# Fitting a minibinder to an Asgard metallo-beta-lactamase domain

How does a small protein grip a surface that mixes oily side chains, charged groups and exposed loop backbone? It has to cover the nonpolar parts while compensating any polar group that it takes away from water. That is our problem here, and our target is a metallo-beta-lactamase domain-containing protein from the Asgard group.

The target sequence: MDLRIVPGVSWSANCYLLIDEEQNKLLIIDLGLDGRLTGYSLRKSLEELLGENSEDFEVEVFLTHSHIDHIAGENNLLPFKSLVFSASKIAAEHINSRDHVTLLQQFGGKITFSVEKTYEDGATFSFAGNEFQVLHCPGHTDGSAVLFSPTMQALFSGDVVFKGSIGRMDLPTGNPEEMRQSLKRLLEYDIQHLYSGHGEALHGNVKRNIQRALQLF

Our starting binder, 67 residues long: GSIVRVFFFGPHLVAEKDGKYRILASLPEKVEVFDGPDEVEVIVELTQWNRKTRKFEKARKRFRIKR

Structure prediction before any mutation:
């Protein structure tokens, strides 16, 4: 299994590409913004990764939460063998209704897909020989979810926690007490690698990073 | 008085005094800090979500942090 990081351009979210070349499967974590706003960085990364073989791949896009800068990048996608969008149930409800929690209307964004695959808190799956657990971690939004891989010791945190900070809690469904509880929960996991929705990855000292964030509370 | 520090912690403008932290604003559009002998005054301009009207609105907020 190979992990590719597509750093966000401007205010667009980072996208993470996990590829299983043996089974022709791809897991994409977040889509960022419309390609016209990012110079199509996600699309270019997909072309580099898959080349002419994109139509051989079964693709799942996991969306960490419902904000426009994580969900609006569908025009970066290539033609795939199959494509499914997944999220927590709460995030899926916001995305599918295009409600004010998404911020789509506020920033003039549009999407055409629906999320039909949802994960419950604590749901597990395997991908390319690695284990993943979906953890609902509300606070930035009420539908925020993260992926933790115990085999990679990696957290794909969306906008729950960043290297040196946390997601804002003042947008629709933002909640400081939920964020505090979500961050405390994450301390129970042996995380060595933090891959967040914005900013640089953090390798090592992830527990200390979360503990520093908890001082805001 | 105490030392008061005002700084960015990611998207958050934060005030720190005596080891305690307070988020003043997230992604403010303008920040002015006035350092006085008895207090630090912070003025921010931002676009914020108003939960009552359910709309985004421009706002100007003033914080006074006593030393």
């Amino acid at each position: 299994m190979d992990l590719r990081i597509v750093p966000g351009v401007s205010w667009s979210a980072n996208c993470y590409l996990l590829i299983d070349e043996e089974q022709n499967k791809l897991l994409i974590i977040d889509l960022g913004l419309d390609g016209r706003l990012t110079g199509y960085s996600l699309r270019k990364s997909l072309e580099e990764l898959l080349g002419e073989n994109s139509e051989d791949f079964e693709v799942e896009v996991f969306l960490t939460h419902s904000h426009i800068d994580h969900i609006a990048g569908e025009n970066n996608l290539l033609p795939f063998k199959s494509l499914v969008f997944s999220a927590s149930k709460i995030a899926a409800e916001h995305i599918n209704s295009r409600d004010h929690v998404t911020l789509l209307q506020q920033f003039g964004g549009k999407i055409t897909f629906s999320v039909e695959k949802t994960y419950e808190d604590g749901a597990t799956f395997s991908f390319a020989g690695n284990e993943f657990q979906v953890l609902h971690c509300p606070g930035h939004t009420d539908g925020s979810a993260v992926l933790f891989s115990p085999t990679m010791q990696a957290l794909f945190s969306g906008d729950v926690v960043f290297k040196g900070s946390i997601g804002r809690m003042d947008l629709p469904t933002g909640n400081p007490e939920e964020m505090r509880q979500s961050l405390k929960r994450l301390l129970e996991y042996d995380i060595q690698h933090l891959y967040s929705g914005h900013g640089e990855a953090l390798h090592g000292n992830v527990k200390r990073n979360i503990q520093r964030a908890l001082q805001l509370f | 008085g105490s030392i008061v520090r005002v700084f960015f912690f990611g998207p958050h403008l934060v005030a720190e005094k005596d080891g305690k932290y307070r988020i003043l604003a997230s992604l403010p559009e303008k920040v002015e800090v006035f350092d006085g002998p008895d207090e630090v005054e912070v003025i921010v301009e931002l676009t914020q979500w108003n939960r009552k009207t359910r709309k985004f609105e421009k706002a100007r907020k003033r914080f006074r942090i006593k030393r």

Every structure and outcome here is a computer prediction, not a measurement. Mutations are always in the binder, and residues numbered 100 or above always belong to the target. Each candidate is made from, and compared with, the best design so far, which we call the incumbent.

## 1. R54→K and F56→T

We begin with R54→K and F56→T, and the candidate ranks far worse. In the starting design, R54 hydrogen-bonds to target H100, while F56 rests against L103, Q106 and L171. Threonine probably covers that largely nonpolar patch poorly, but the candidate has no reliable bound structure to check. We keep the start.

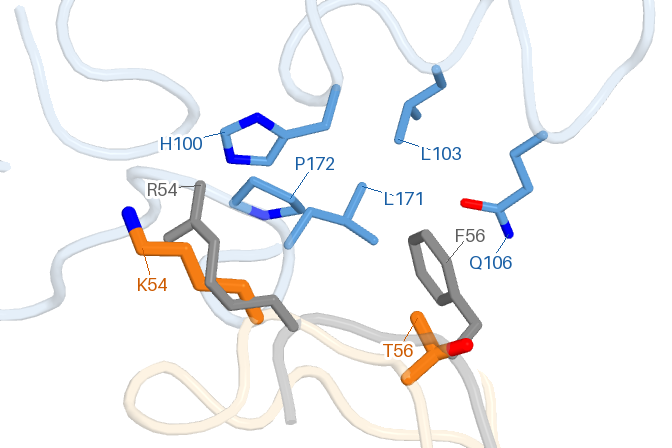
F56→T and R54→K near target H100, L103, Q106 and L171, with old side chains gray, new ones orange and target residues blue. Dashes in these pictures mark polar contacts in a single prediction; some don't hold up in repeat predictions, and the text doesn't count them.

## 2. H12→Y and I23→A

Next, H12→Y with I23→A is strongly disfavored by the calculation. H12 hydrogen-bonds to the backbone of target I166 and leans on R168; I23 touches L216. The mutant cannot be placed with confidence. Tyrosine may be too long for that bond, and alanine too short to reach the leucine.

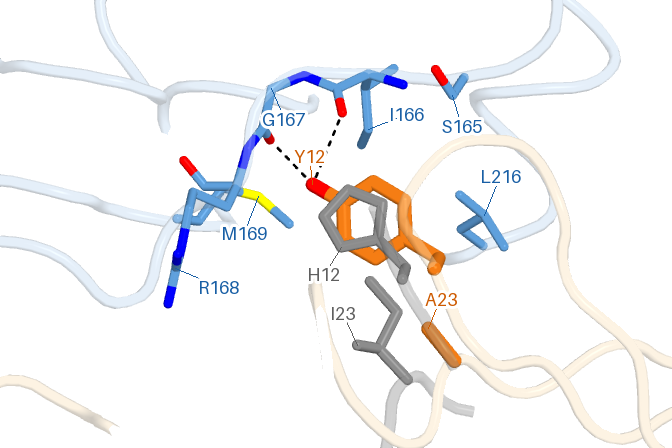
H12→Y and I23→A near target I166, R168 and L216.

## 3. L27→N and F56→S

Combining L27→N and F56→S is expected to reduce affinity sharply. L27 originally lies against target R168, and F56 covers the patch around L103. Both become small polar residues, plausibly sacrificing nonpolar contact, although their new positions are uncertain.

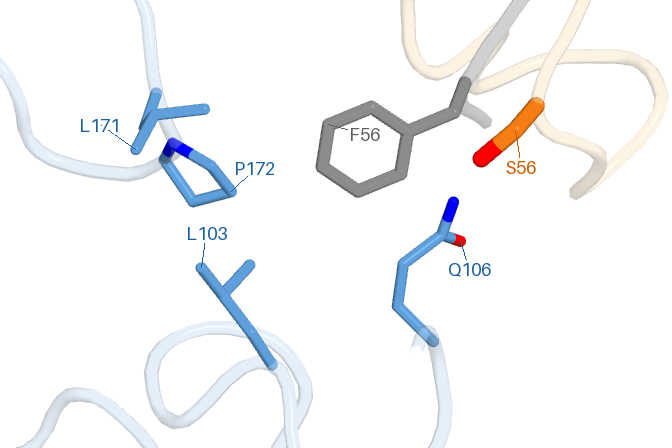
F56→S, overlaid on the earlier pose, near target L103, Q106 and L171.

## 4. W49→Y and R51→W

With W49→Y and R51→W, the design ranks much lower. W49 sits against target H100 and P172, and R51 hydrogen-bonds to the G174 backbone. No convincing complex emerges. Tyrosine offers less ring surface, and tryptophan lacks arginine's flexible reach, so either could be responsible.

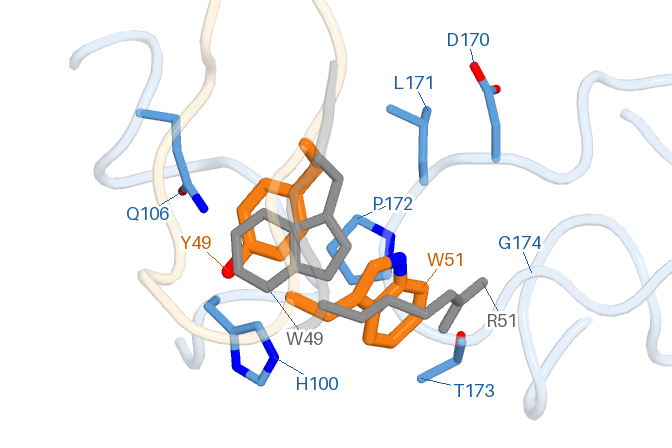
W49→Y and R51→W near target H100, P172 and G174.

## 5. F9→W and S26→Y

Now take F9→W and S26→Y, which the calculation heavily disfavors. F9 nestles among target G164, S165, A213 and L216, while S26 meets R168. Both replacements are bulkier, so crowding is a reasonable guess, though we have no dependable pose to show it.

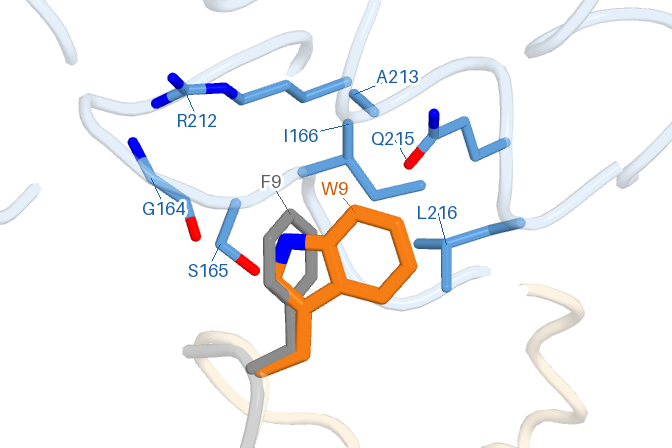
F9→W, overlaid on the earlier pose, near target G164, S165, A213 and L216.

## 6. H12→Y and R54→I

Pairing H12→Y with R54→I ranks far worse, and the start remains the incumbent. The side chains that hydrogen-bond to target I166 and H100 are both replaced, and the binding geometry becomes uncertain. Tyrosine at 12 now appears in two losses, which makes it a suspect without isolating it.

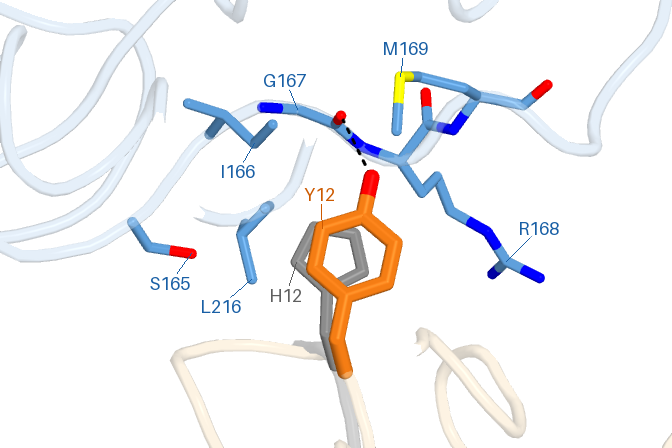
H12→Y near target I166, G167 and R168.

## 7. P11→I and R54→L

P11→I together with R54→L is expected to enhance affinity greatly, and this candidate becomes the incumbent. In a binder loop, P11 only grazes target S165 and I166, whereas I11 packs against R168. On the last strand, L54 replaces arginine's hydrogen bond to H100 with packing against that residue.

Other contacts shift too. H12 now packs against I166, W49 reaches Q106, and F56 reaches F107, while a backbone hydrogen bond between F9 and S165 disappears. Replacing proline frees a backbone NH and relaxes the loop's geometry, which may help the binder settle. We cannot divide the credit between the mutations.

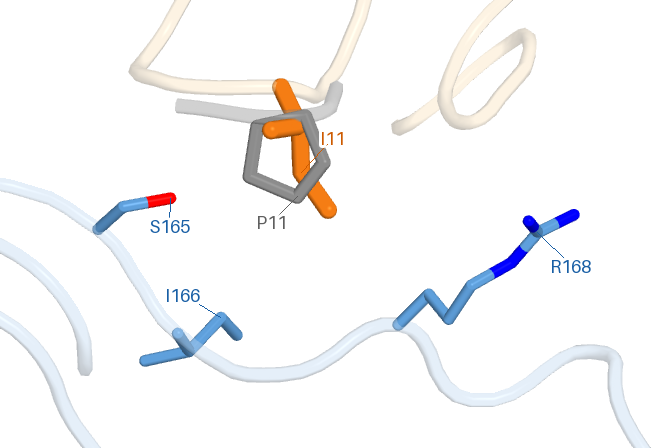
P11→I near target S165, I166 and R168.

## 8. F8→Y and F56→L

Adding F8→Y and F56→L ranks better, so we carry both forward. Position 8, on the first strand, makes no consistent target contact before or after. F56 touches L103, Q106, F107 and L171; the smaller L56 keeps the packing against F107 and makes a backbone hydrogen bond with Q106.

Nearby, L54 leaves H100 and forms its own backbone hydrogen bond with Q106. K55 settles against Q106, and W49 picks up L103. Perhaps leucine lets the strand approach this target helix while staying nonpolar, unlike threonine or serine. An indirect contribution from Y8 remains possible.

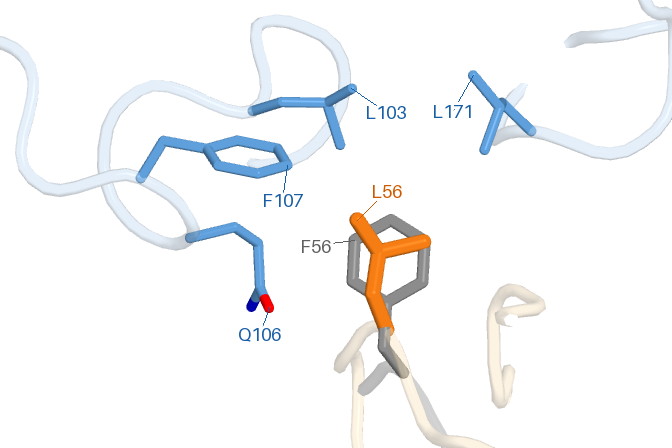
F56→L near target L103, Q106, F107 and L171.

## 9. G10→M and L27→I

The candidate with G10→M and L27→I ranks far below this new incumbent. G10 makes a backbone-to-backbone hydrogen bond with target G164; M10 instead presses against G164 and S165. I27 packs against R168, which L27 now only brushes.

Elsewhere, F9 loses R212, W49 loses L103, and I11 loses the backbone hydrogen bond it makes with S165 in the incumbent. A side chain at 10 may disturb a loop that relies on glycine's flexibility.

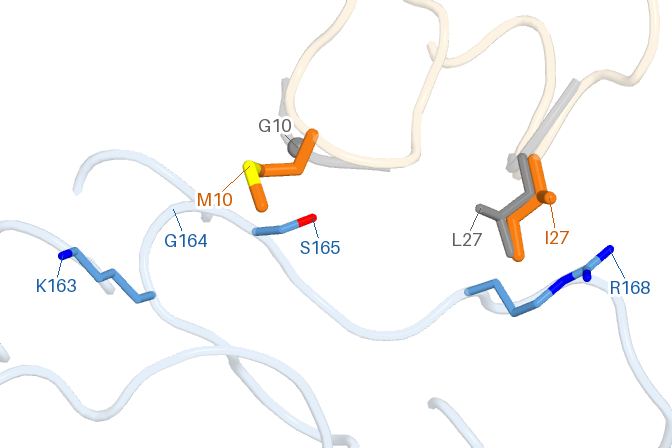
G10→M and L27→I near target G164, S165 and R168.

## 10. H12→D and V14→A

For H12→D with V14→A, we see a large drop in predicted affinity. Aspartate might seem a good partner for target R168, but it cannot donate a hydrogen bond as histidine may do to the I166 backbone. Alanine also trims the side chain that meets L216. Both explanations are tentative, since the complex is poorly defined.

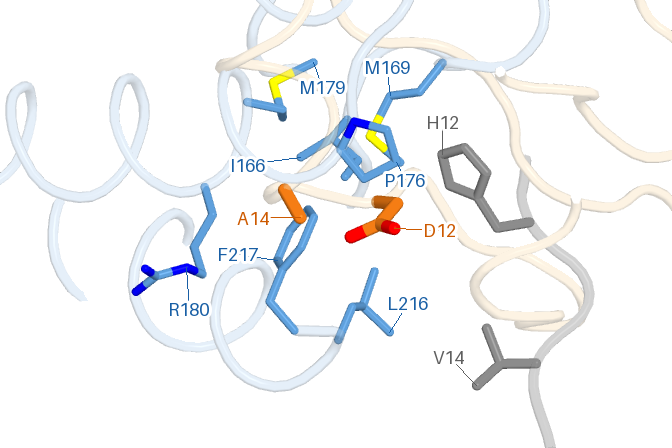
H12→D and V14→A, overlaid on the earlier pose, near target I166, M169 and L216.

## 11. H12→N and I23→L

H12→N plus I23→L ranks much worse. Asparagine preserves the hydrogen bond to target I166 but loses the ring's packing against I166 and R168. L23 gives up L216 and merely skims M169. S26 gains contact with R168, while K55 loses Q106. Keeping the hydrogen bond is apparently not enough when the surrounding packing weakens.

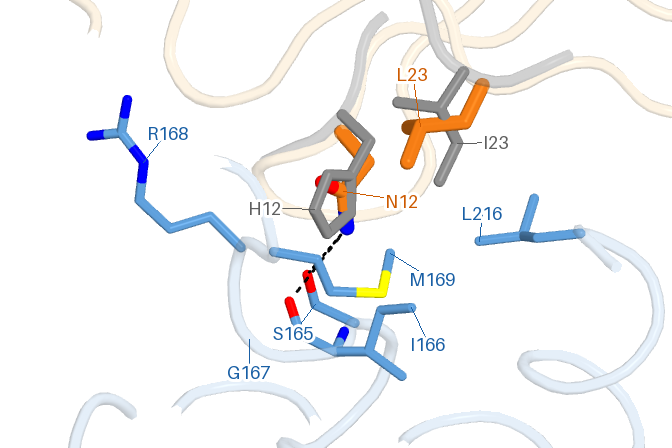
H12→N and I23→L near target I166, R168, M169 and L216.

## 12. F9→H and K55→R

F9→H and K55→R leave the ranking essentially unchanged, and the incumbent stays. H9 retains target A213 and L216 but drops G164, S165 and R212. R55 scarcely touches Q106, where lysine packs. A similarly sized ring may preserve what matters at 9, but the contacts do not explain why these losses cost so little.

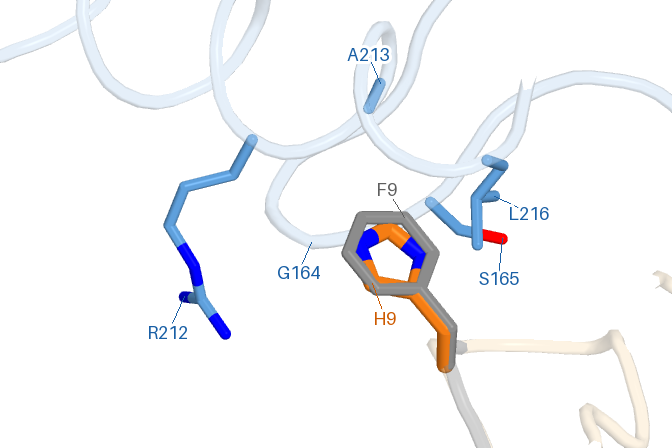
F9→H near target G164, S165, R212, A213 and L216.

## 13. V14→L and K55→R

When V14→L accompanies K55→R, the candidate is strongly disfavored. Leucine touches target L216 just as valine does, and R55 again only grazes Q106. Because K55→R also appears in the neutral candidate, suspicion falls on the extra bulk at 14, although the contacts reveal no cause.

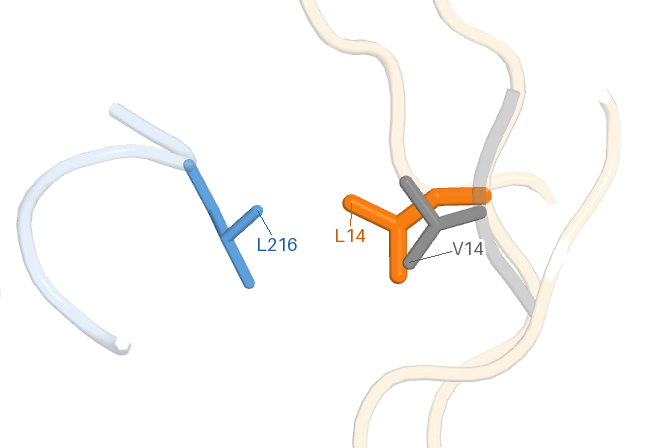
V14→L beside target L216.

## 14. G10→E and W49→A

Introducing G10→E and W49→A is expected to reduce affinity substantially. In the incumbent, G10 bonds to target G164, and W49 spans H100, L103, Q106 and P172. Glutamate may distort the loop, and a methyl group can hardly fill an indole's place. No trustworthy pose is available to distinguish these effects.

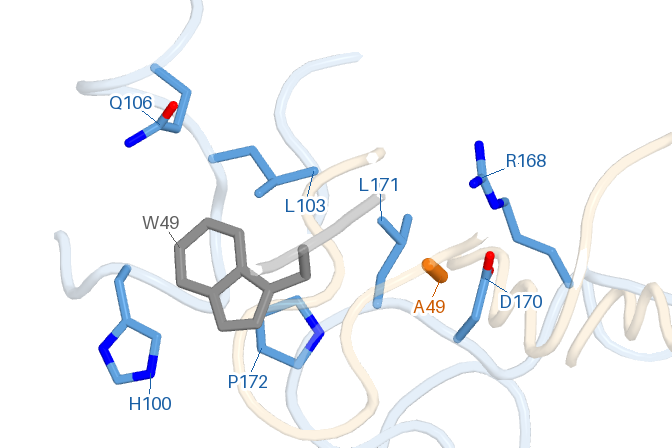
W49→A, overlaid on the earlier pose, near target H100, L103, Q106 and P172.

## 15. W49→T and L54→S

W49→T with L54→S ranks far lower, with no well-defined complex. Serine could in principle keep L54's backbone hydrogen bond to target Q106, so losing tryptophan's broad contact seems the likelier cause, though neither mutation is tested alone.

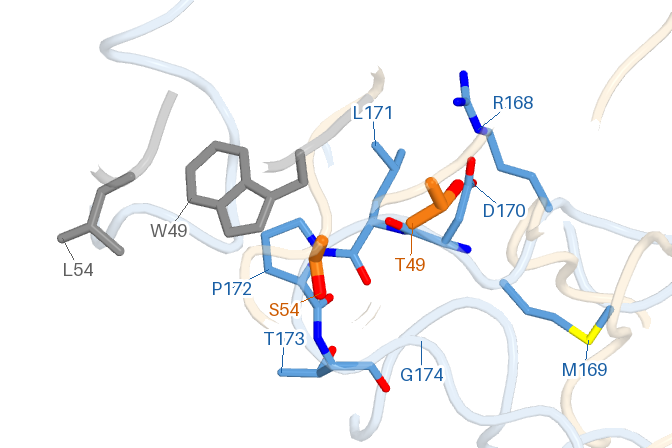
W49→T and L54→S, overlaid on the earlier pose, near target R168, L171 and P172.

## What this target wants

Our best design is candidate 8, which carries F8→Y, P11→I, R54→L and F56→L. It ranks far better than the start, and its interface is confidently predicted.

Its sequence: GSIVRVFYFGIHLVAEKDGKYRILASLPEKVEVFDGPDEVEVIVELTQWNRKTLKLEKARKRFRIKR

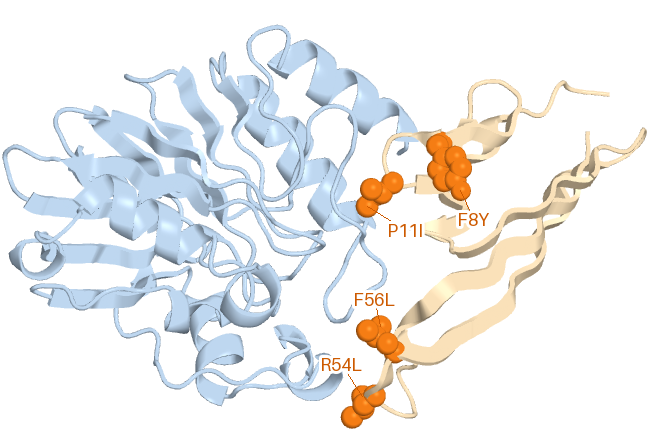
The final complex, with the target pale blue, the binder pale orange and side chains that differ from the start as orange spheres.

Along the target loop from G164 to R168, the predictions favor hydrogen bonds involving backbone, made by binder G10, I11, H12 and T47. That suggests keeping glycine at 10, isoleucine over proline at 11, and a histidine at 12 that both bonds and packs.

Around target L216, they favor a fitted, largely nonpolar cluster of binder F9, V14, Y21 and I23, with histidine apparently tolerated at 9. At the target helix from H100 to F107, they favor a broad tryptophan at binder position 49 and leucines at 54 and 56, on a strand that hydrogen-bonds to Q106.

They disfavor candidates that shrink W49, put small polar residues at 56, replace G10 or H12, enlarge F9, or reshape V14 or I23. Since every mutation comes with a partner, these preferences remain inferences about the individual positions.